The target is Sporulation initiation factor Spo0A C-terminal domain-containing protein, from Bacillota.

Target sequence: MNTVESLPFSLGIRTNYKGYYYLVDALTLIMEDENRLLSIGTELFPAIALKYQTDVRCIERNIRTVIKVCWESTACQKLQSISPYPLESPPTVGEFLDILFWHLVREKGTKKQKKRASGVKI

Starting nanobody, numbered sequentially rather than by an antibody scheme: QVQLVESGGGVVQPGRSLRLSCAASGSLSGLRRMGWYRQAPGKQRELVASILIAGGYTNYADSVKGRFTISRDNSKNTMYLQMNSLKPEDTAVYYCYAWLKLSYDSDYFNGAKYWGQGTQVTVSS

Modelled complex:
Amino acid sequence: MNTVESLPFSLGIRTNYKGYYYLVDALTLIMEDENRLLSIGTELFPAIALKYQTDVRCIERNIRTVIKVCWESTACQKLQSISPYPLESPPTVGEFLDILFWHLVREKGTKKQKKRASGVKI
Amino acid sequence: QVQLVESGGGVVQPGRSLRLSCAASGSLSGLRRMGWYRQAPGKQRELVASILIAGGYTNYADSVKGRFTISRDNSKNTMYLQMNSLKPEDTAVYYCYAWLKLSYDSDYFNGAKYWGQGTQVTVSS
């Protein structure tokens, strides 16, 4: 299970939510091209909606549901800890994706540093 | 609203360095992200580096990682791209961009994206 697939689990988001799969696909596409985070409604969500043969409202609604699940659980502490800015209320869809994207970028950099150091010694 | 002015481009030999600057001015209160894209002739514009204003987190294209460094001077609203070990493949027009969150719209669906005019970088012998 890669980092993109495992991050939602650490935030209390499980595979019984449609929003889990939408979120994983969204993060995968954003990691390929971060500019997609700046065009959620016009590019990102339409692409996901096409894959699942649904509409953008459905994608957005299901992601809002898993944000609420995270916010109202103990996993909110994890979300607060990885956020680059303070969260006084549940994040918007865009804010949530932004927080998770930058966390994935940071983890990718840390993992590469650990792998590089280990590879040198091995 | 927002004006972005790039500078520092030029013609250099392979293996040399250049430093690009992007000066931002105007209404910057919603500024969340800045970065550099580049476009070579006949190619699509591609991300080079980006920086998140909150926390200073950075992201780099794999092709430039380890050679290029993005940074920002908060006191001058100026972003820099330090380009070391330049290769002919780095030849492109380099564009600064900034993304501002609209104050009355908290959704990332609606933000303002601004581009500079571009500065040419040519790496050739």

All structures and binding effects here are computed, and would need experiments to confirm them.

Problem. Good or bad for predicted binding: S50->H, G55->D and D107->Y in the starting binder, our initial template?

Solution. Very bad. In the template, S50 in CDR2 hydrogen-bonds to target E34, G55 has no lasting contact, and D107 in CDR3 lies near the like-charged target E60. The mutant cannot be placed reliably on the target, and no single change can be blamed. The template stays until a mutant improves on it.

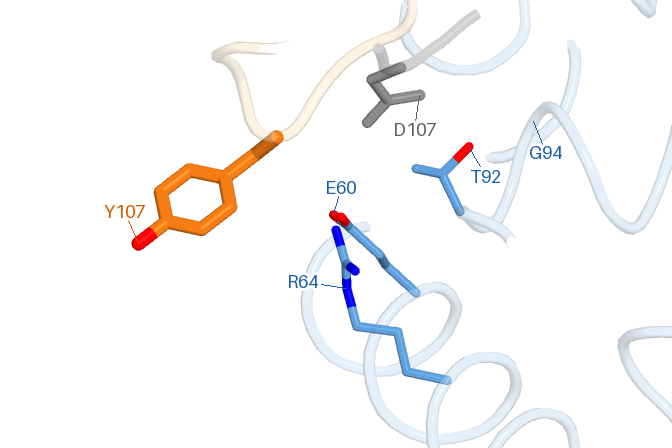
D107->Y overlaid on the template's pose near target E60 and R64, with the old side chain gray, the new one orange and target residues blue. In every panel, a dashed line is a polar contact in that particular model; the text goes by what most predictions agree on, which may be fewer bonds.

Problem. Assume S50->H, S103->G and D107->Y are introduced. Is binding predicted to drop?

Solution. Yes, steeply, again with no dependable binding geometry. Binder S103 has no stable contact to lose. Suspicion falls on the changes shared with the previous mutant, though neither is isolated here.

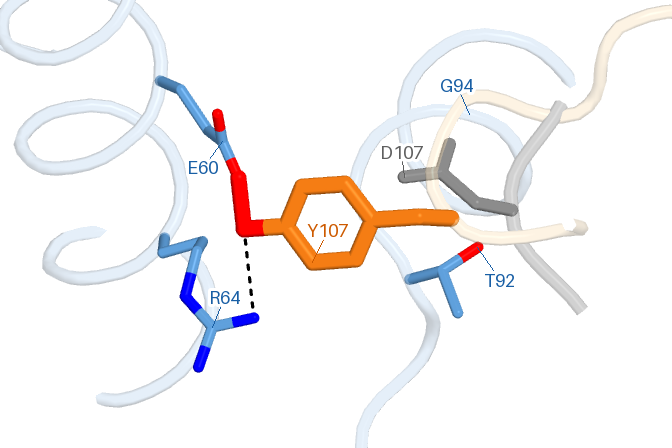
D107->Y beside target E60, R64, T92 and G94.

Problem. Would you expect A54->I and G55->D to loosen the binder's hold?

Solution. Yes, the predicted hold loosens. The template's A54 rests against target P84. Adding bulk and charge side by side may disturb this CDR2 turn, but the mutant's placement is too uncertain to show how.

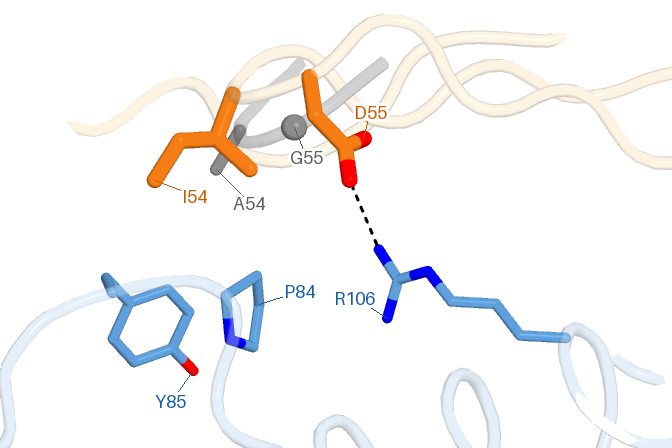
A54->I and G55->D near target P84, Y85 and R106.

Problem. What happens to binding if we go with Y108->W and F109->Y?

Solution. It is predicted to stay roughly level. Binder Y108 only grazes target I40 and G94, whereas tryptophan settles against I40. Binder F109 lies against target I40, G41 and F45, whereas tyrosine keeps only I40. The gain and loss may cancel, and neither change is kept.

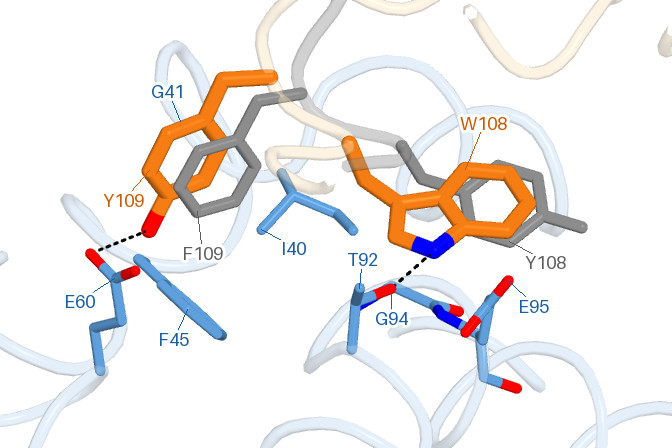
Y108->W and F109->Y near target I40, G41 and F45.

Problem. Good or bad for predicted binding: R33->A with W99->Y?

Solution. Bad, by a wide margin. The template's R33 in CDR1 forms salt bridges with target E34 and D98 and leans on W102, while binder W99 touches target L38. Alanine offers neither arginine's charge nor its reach, a plausible reason why no convincing complex emerges, although the smaller ring at 99 may contribute.

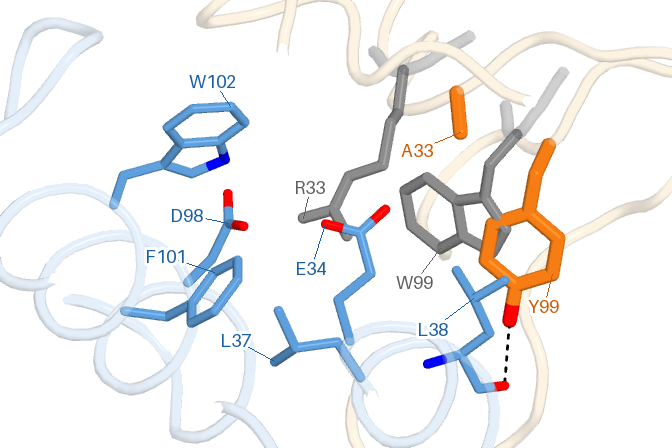
R33->A and W99->Y with target E34, L38, D98 and W102.

Problem. Suppose the binder takes on S50->G, A54->V and Y108->L. Is binding predicted to fall?

Solution. Yes, a long way. Glycine lacks the hydroxyl that binder S50 offers target E34, valine adds branching beside target P84, and leucine replaces a lightly engaged ring. Without a trustworthy pose, their effects cannot be separated.

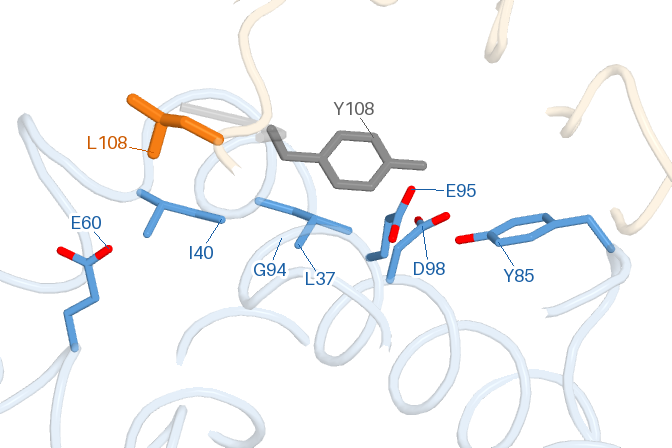
Y108->L overlaid on the template's pose near target I40, E60 and G94.

Problem. Would you expect Y108->R alone to weaken the binder's grip?

Solution. Yes, the modelled grip weakens. Where tyrosine only brushes the target, arginine makes a salt bridge with target E60, but also presses against the positively charged target R64. Elsewhere, binder R32 gains a salt bridge to target E95, and binder N59 leaves target V105. Repulsion from R64 may outweigh the gains: a charged partner's neighbours matter too.

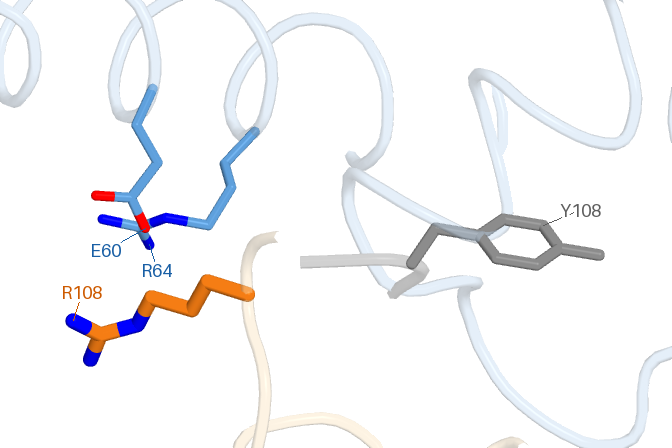
Y108->R with target E60 and R64, the template overlaid on the new pose.

Problem. What happens to binding with S50->Y alone?

Solution. It is predicted to get much weaker, and the mutant finds no reliable position. Serine fits beside target E34 and hydrogen-bonds to it. Tyrosine carries its hydroxyl at the far end of a rigid ring, probably too long a side chain for this spot.

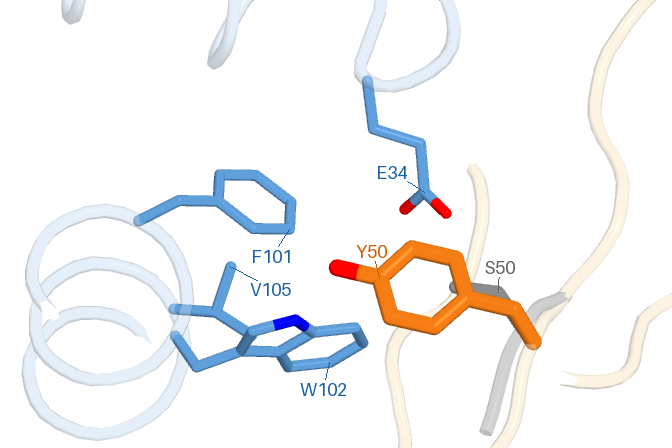
S50->Y overlaid on the template's pose among target E34, F101, W102 and V105.

Problem. Good or bad for predicted binding: L100->F, Y104->R and G111->A?

Solution. Good, and this mutant becomes the template. None of these CDR3 positions touches the target consistently before or after, so direct contacts do not explain the gain. Elsewhere, binder R32 picks up a salt bridge to target E95, and binder K65 is no longer near the like-charged target K112, although binder N59 loses target V105. The changes may act through the loop's shape.

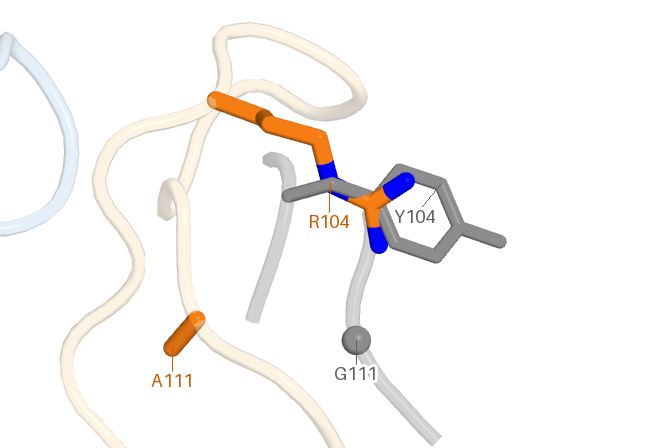
Y104->R and G111->A, with no target residue near enough to draw.

Problem. Assume D107->Y is introduced by itself. Is binding predicted to drop?

Solution. Yes, it is predicted to drop. In this template D107 has no steady partner. Tyrosine reaches target E60, and binder Y37 meets target N35, but the salt bridge from binder R32 to target E95 disappears. The added packing apparently fails to cover that loss, so aspartate stays.

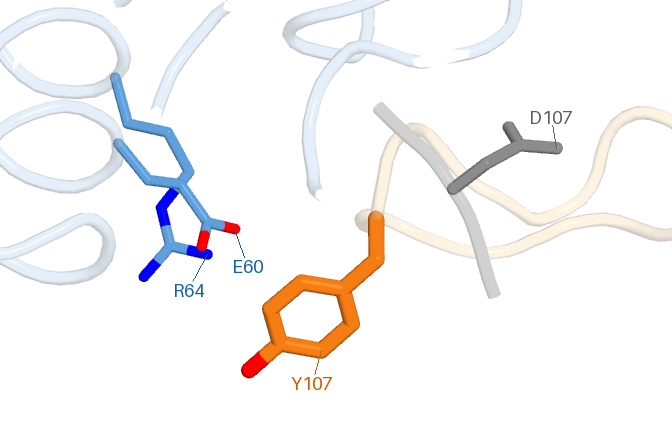
D107->Y with target E60 and R64, the template overlaid on the new pose.

Problem. Would you expect R32->N and A54->I to loosen the hold on the target?

Solution. No, they are predicted to tighten it, and both enter the template. Asparagine gives up binder R32's contacts with target Y85 and E95, while isoleucine lies against target Y85 instead of alanine's partner, P84. The binder shifts: its D62 pairs with target K108 and its N59 regains target V105, though its R33 loses the salt bridge to target E34. The benefit may come from this new seating, and cannot be assigned to either change alone.

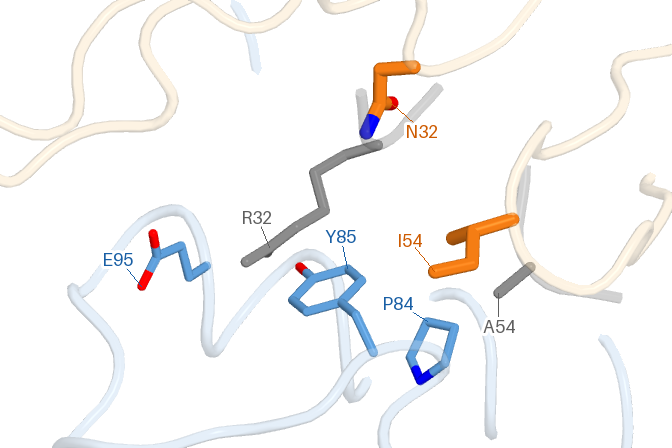
R32->N and A54->I near target P84, Y85 and E95.

Problem. What happens to binding if we choose L52->V, Y57->F and F109->D?

Solution. Predicted binding falls sharply, leaving no credible pose. Binder L52 and Y57 both cover target P84 and W102, and Y57 hydrogen-bonds to target R106. Valine shortens one side chain, and phenylalanine strips the other's hydroxyl. Binder F109 now sits against target L38, G94 and D98, where aspartate would bring acid next to acid. Any of these could hurt.

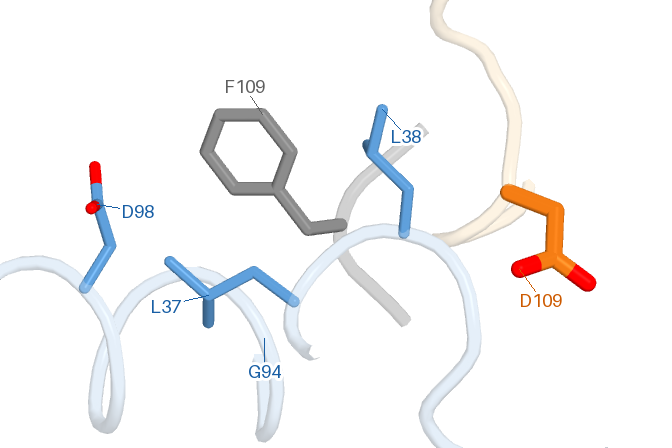
F109->D overlaid on the template's pose near target L37, L38, G94 and D98.

Problem. Good or bad for predicted binding: S50->H alone in the current template?

Solution. Good, and it is carried forward. Histidine keeps serine's hydrogen bond to target E34 and adds packing against target F101 and W102. Binder R33 recovers its salt bridge to E34, and binder Y37 gains a hydrogen bond to the same glutamate. A compact polar ring seems to fill the space without tyrosine's length. The earlier mutants with H50 have other changes and a different template, either of which could explain their poor showing.

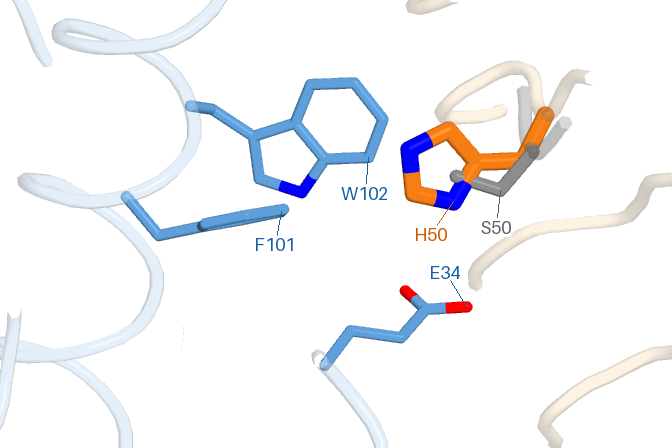
S50->H with target E34, F101 and W102.

Problem. Suppose S103->G, D107->Y and Y108->H are made together. Is binding predicted to decline?

Solution. Yes, greatly. By now binder D107 forms a salt bridge with target R64 and hydrogen-bonds along target T92, V93 and G94; tyrosine merely rests on target E60. Binder Y108 covers target I40, G41 and F45 and hydrogen-bonds to E60, whereas histidine hardly reaches the surface. Position 103 has no lasting contact either way, so the likeliest cause is the loss of anchoring at 107 and 108.

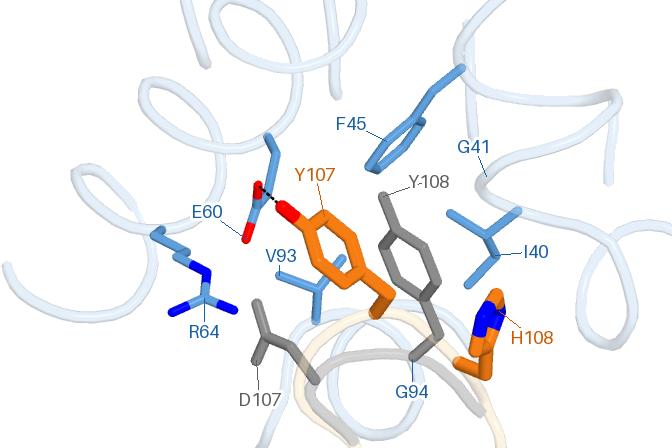
D107->Y and Y108->H among target I40, F45, E60, R64 and V93.

Problem. Would you expect H50->S, W99->Y and R104->Y to slacken the binder's grip?

Solution. Yes, the computed grip is far looser. Serine still bonds to target E34 but gives up F101 and W102. Binder W99 spans target E34, N35, L37 and L38, while tyrosine retains only L38. Binder R104, initially unengaged, now hydrogen-bonds to target S89 and the P90 backbone and pairs with E95; tyrosine does none of this. The pose also shifts, and the damage is probably shared.

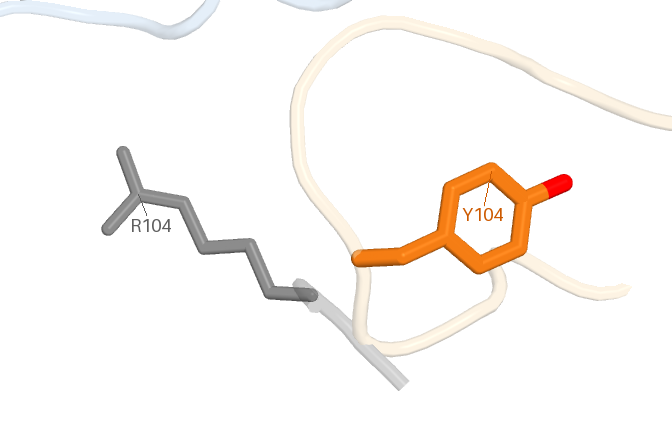
R104->Y, the template overlaid on the new pose, with no target residue close enough to draw.

Problem. What happens to binding if we go with R33->A, H50->S and R104->P?

Solution. It is predicted to become much weaker, with no well-defined complex. The changes remove the arginines that pair with target E34, D98 and E95, along with the ring that meets target F101 and W102. Lost charge complementarity is a reasonable explanation, and proline may also distort CDR3.

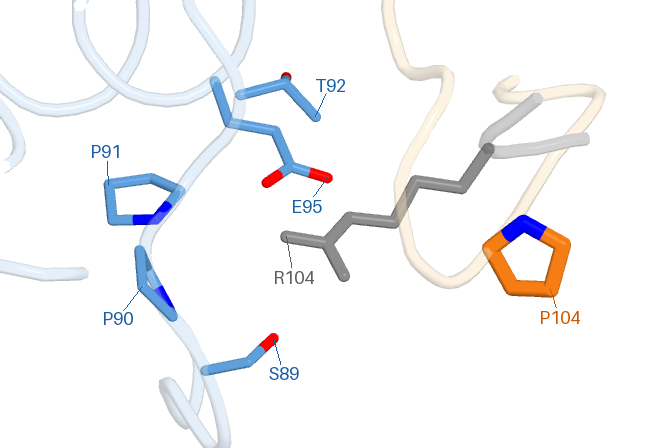
R104->P overlaid on the template's pose near target S89, P90, T92 and E95.

Problem. Good or bad for predicted binding: I54->L, G55->F and Y108->R?

Solution. Very bad. Leucine reshapes the contact with target Y85, phenylalanine adds bulk where glycine skims target P84, and arginine replaces a well-seated ring on target I40 and F45. Arginine at 108 is also unfavorable alone in the starting binder, but this mutant's placement is too doubtful to single it out.

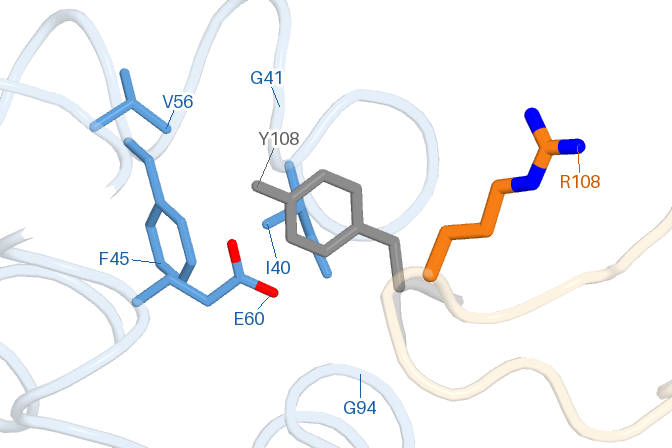
Y108->R near target I40, G41, F45 and E60.

The best design overall carries R32->N, S50->H, A54->I, L100->F, Y104->R and G111->A. It is predicted to bind far better than the starting nanobody, with a confidently modelled interface.

Final sequence: QVQLVESGGGVVQPGRSLRLSCAASGSLSGLNRMGWYRQAPGKQRELVAHILIIGGYTNYADSVKGRFTISRDNSKNTMYLQMNSLKPEDTAVYYCYAWFKLSRDSDYFNAAKYWGQGTQVTVSS

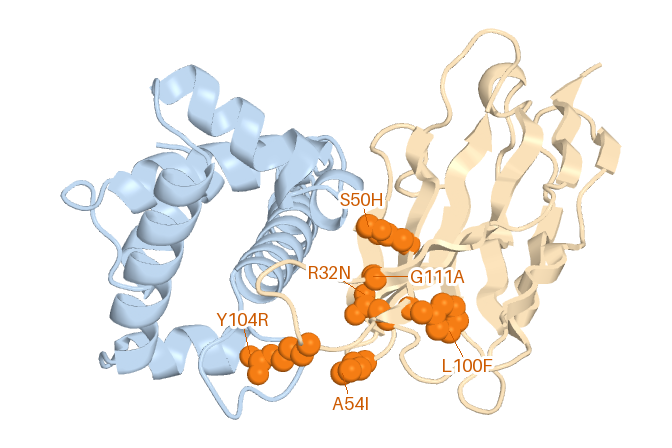
The final complex, with the target pale blue, the binder pale orange and side chains that differ from the start as orange spheres.

The predictions favor a binder that meets the target's acidic E34, E95 and D98 with positive charges and hydrogen bonds. Binder R33, K101 and R104 supply the charges, while Y37, H50 and Y97 bond to target E34. Position 50 does best with a compact polar ring that also reaches target F101 and W102. Nearby, binder L52, I54 and Y57 provide hydrophobic and aromatic cover for target P84, Y85 and W102.

In CDR3, the predictions favor large aromatics: W99 and F109 over target L37 and L38, and Y108 over target I40 and F45. They also favor aspartate at 107, paired with target R64 and held against the target backbone. They argue against tyrosine at binder positions 50 or 107, arginine at 108, and combinations that remove R33 or put an acid at 109. These preferences depend on context, since a change that appears in a poor mutant can belong to a better one on another template.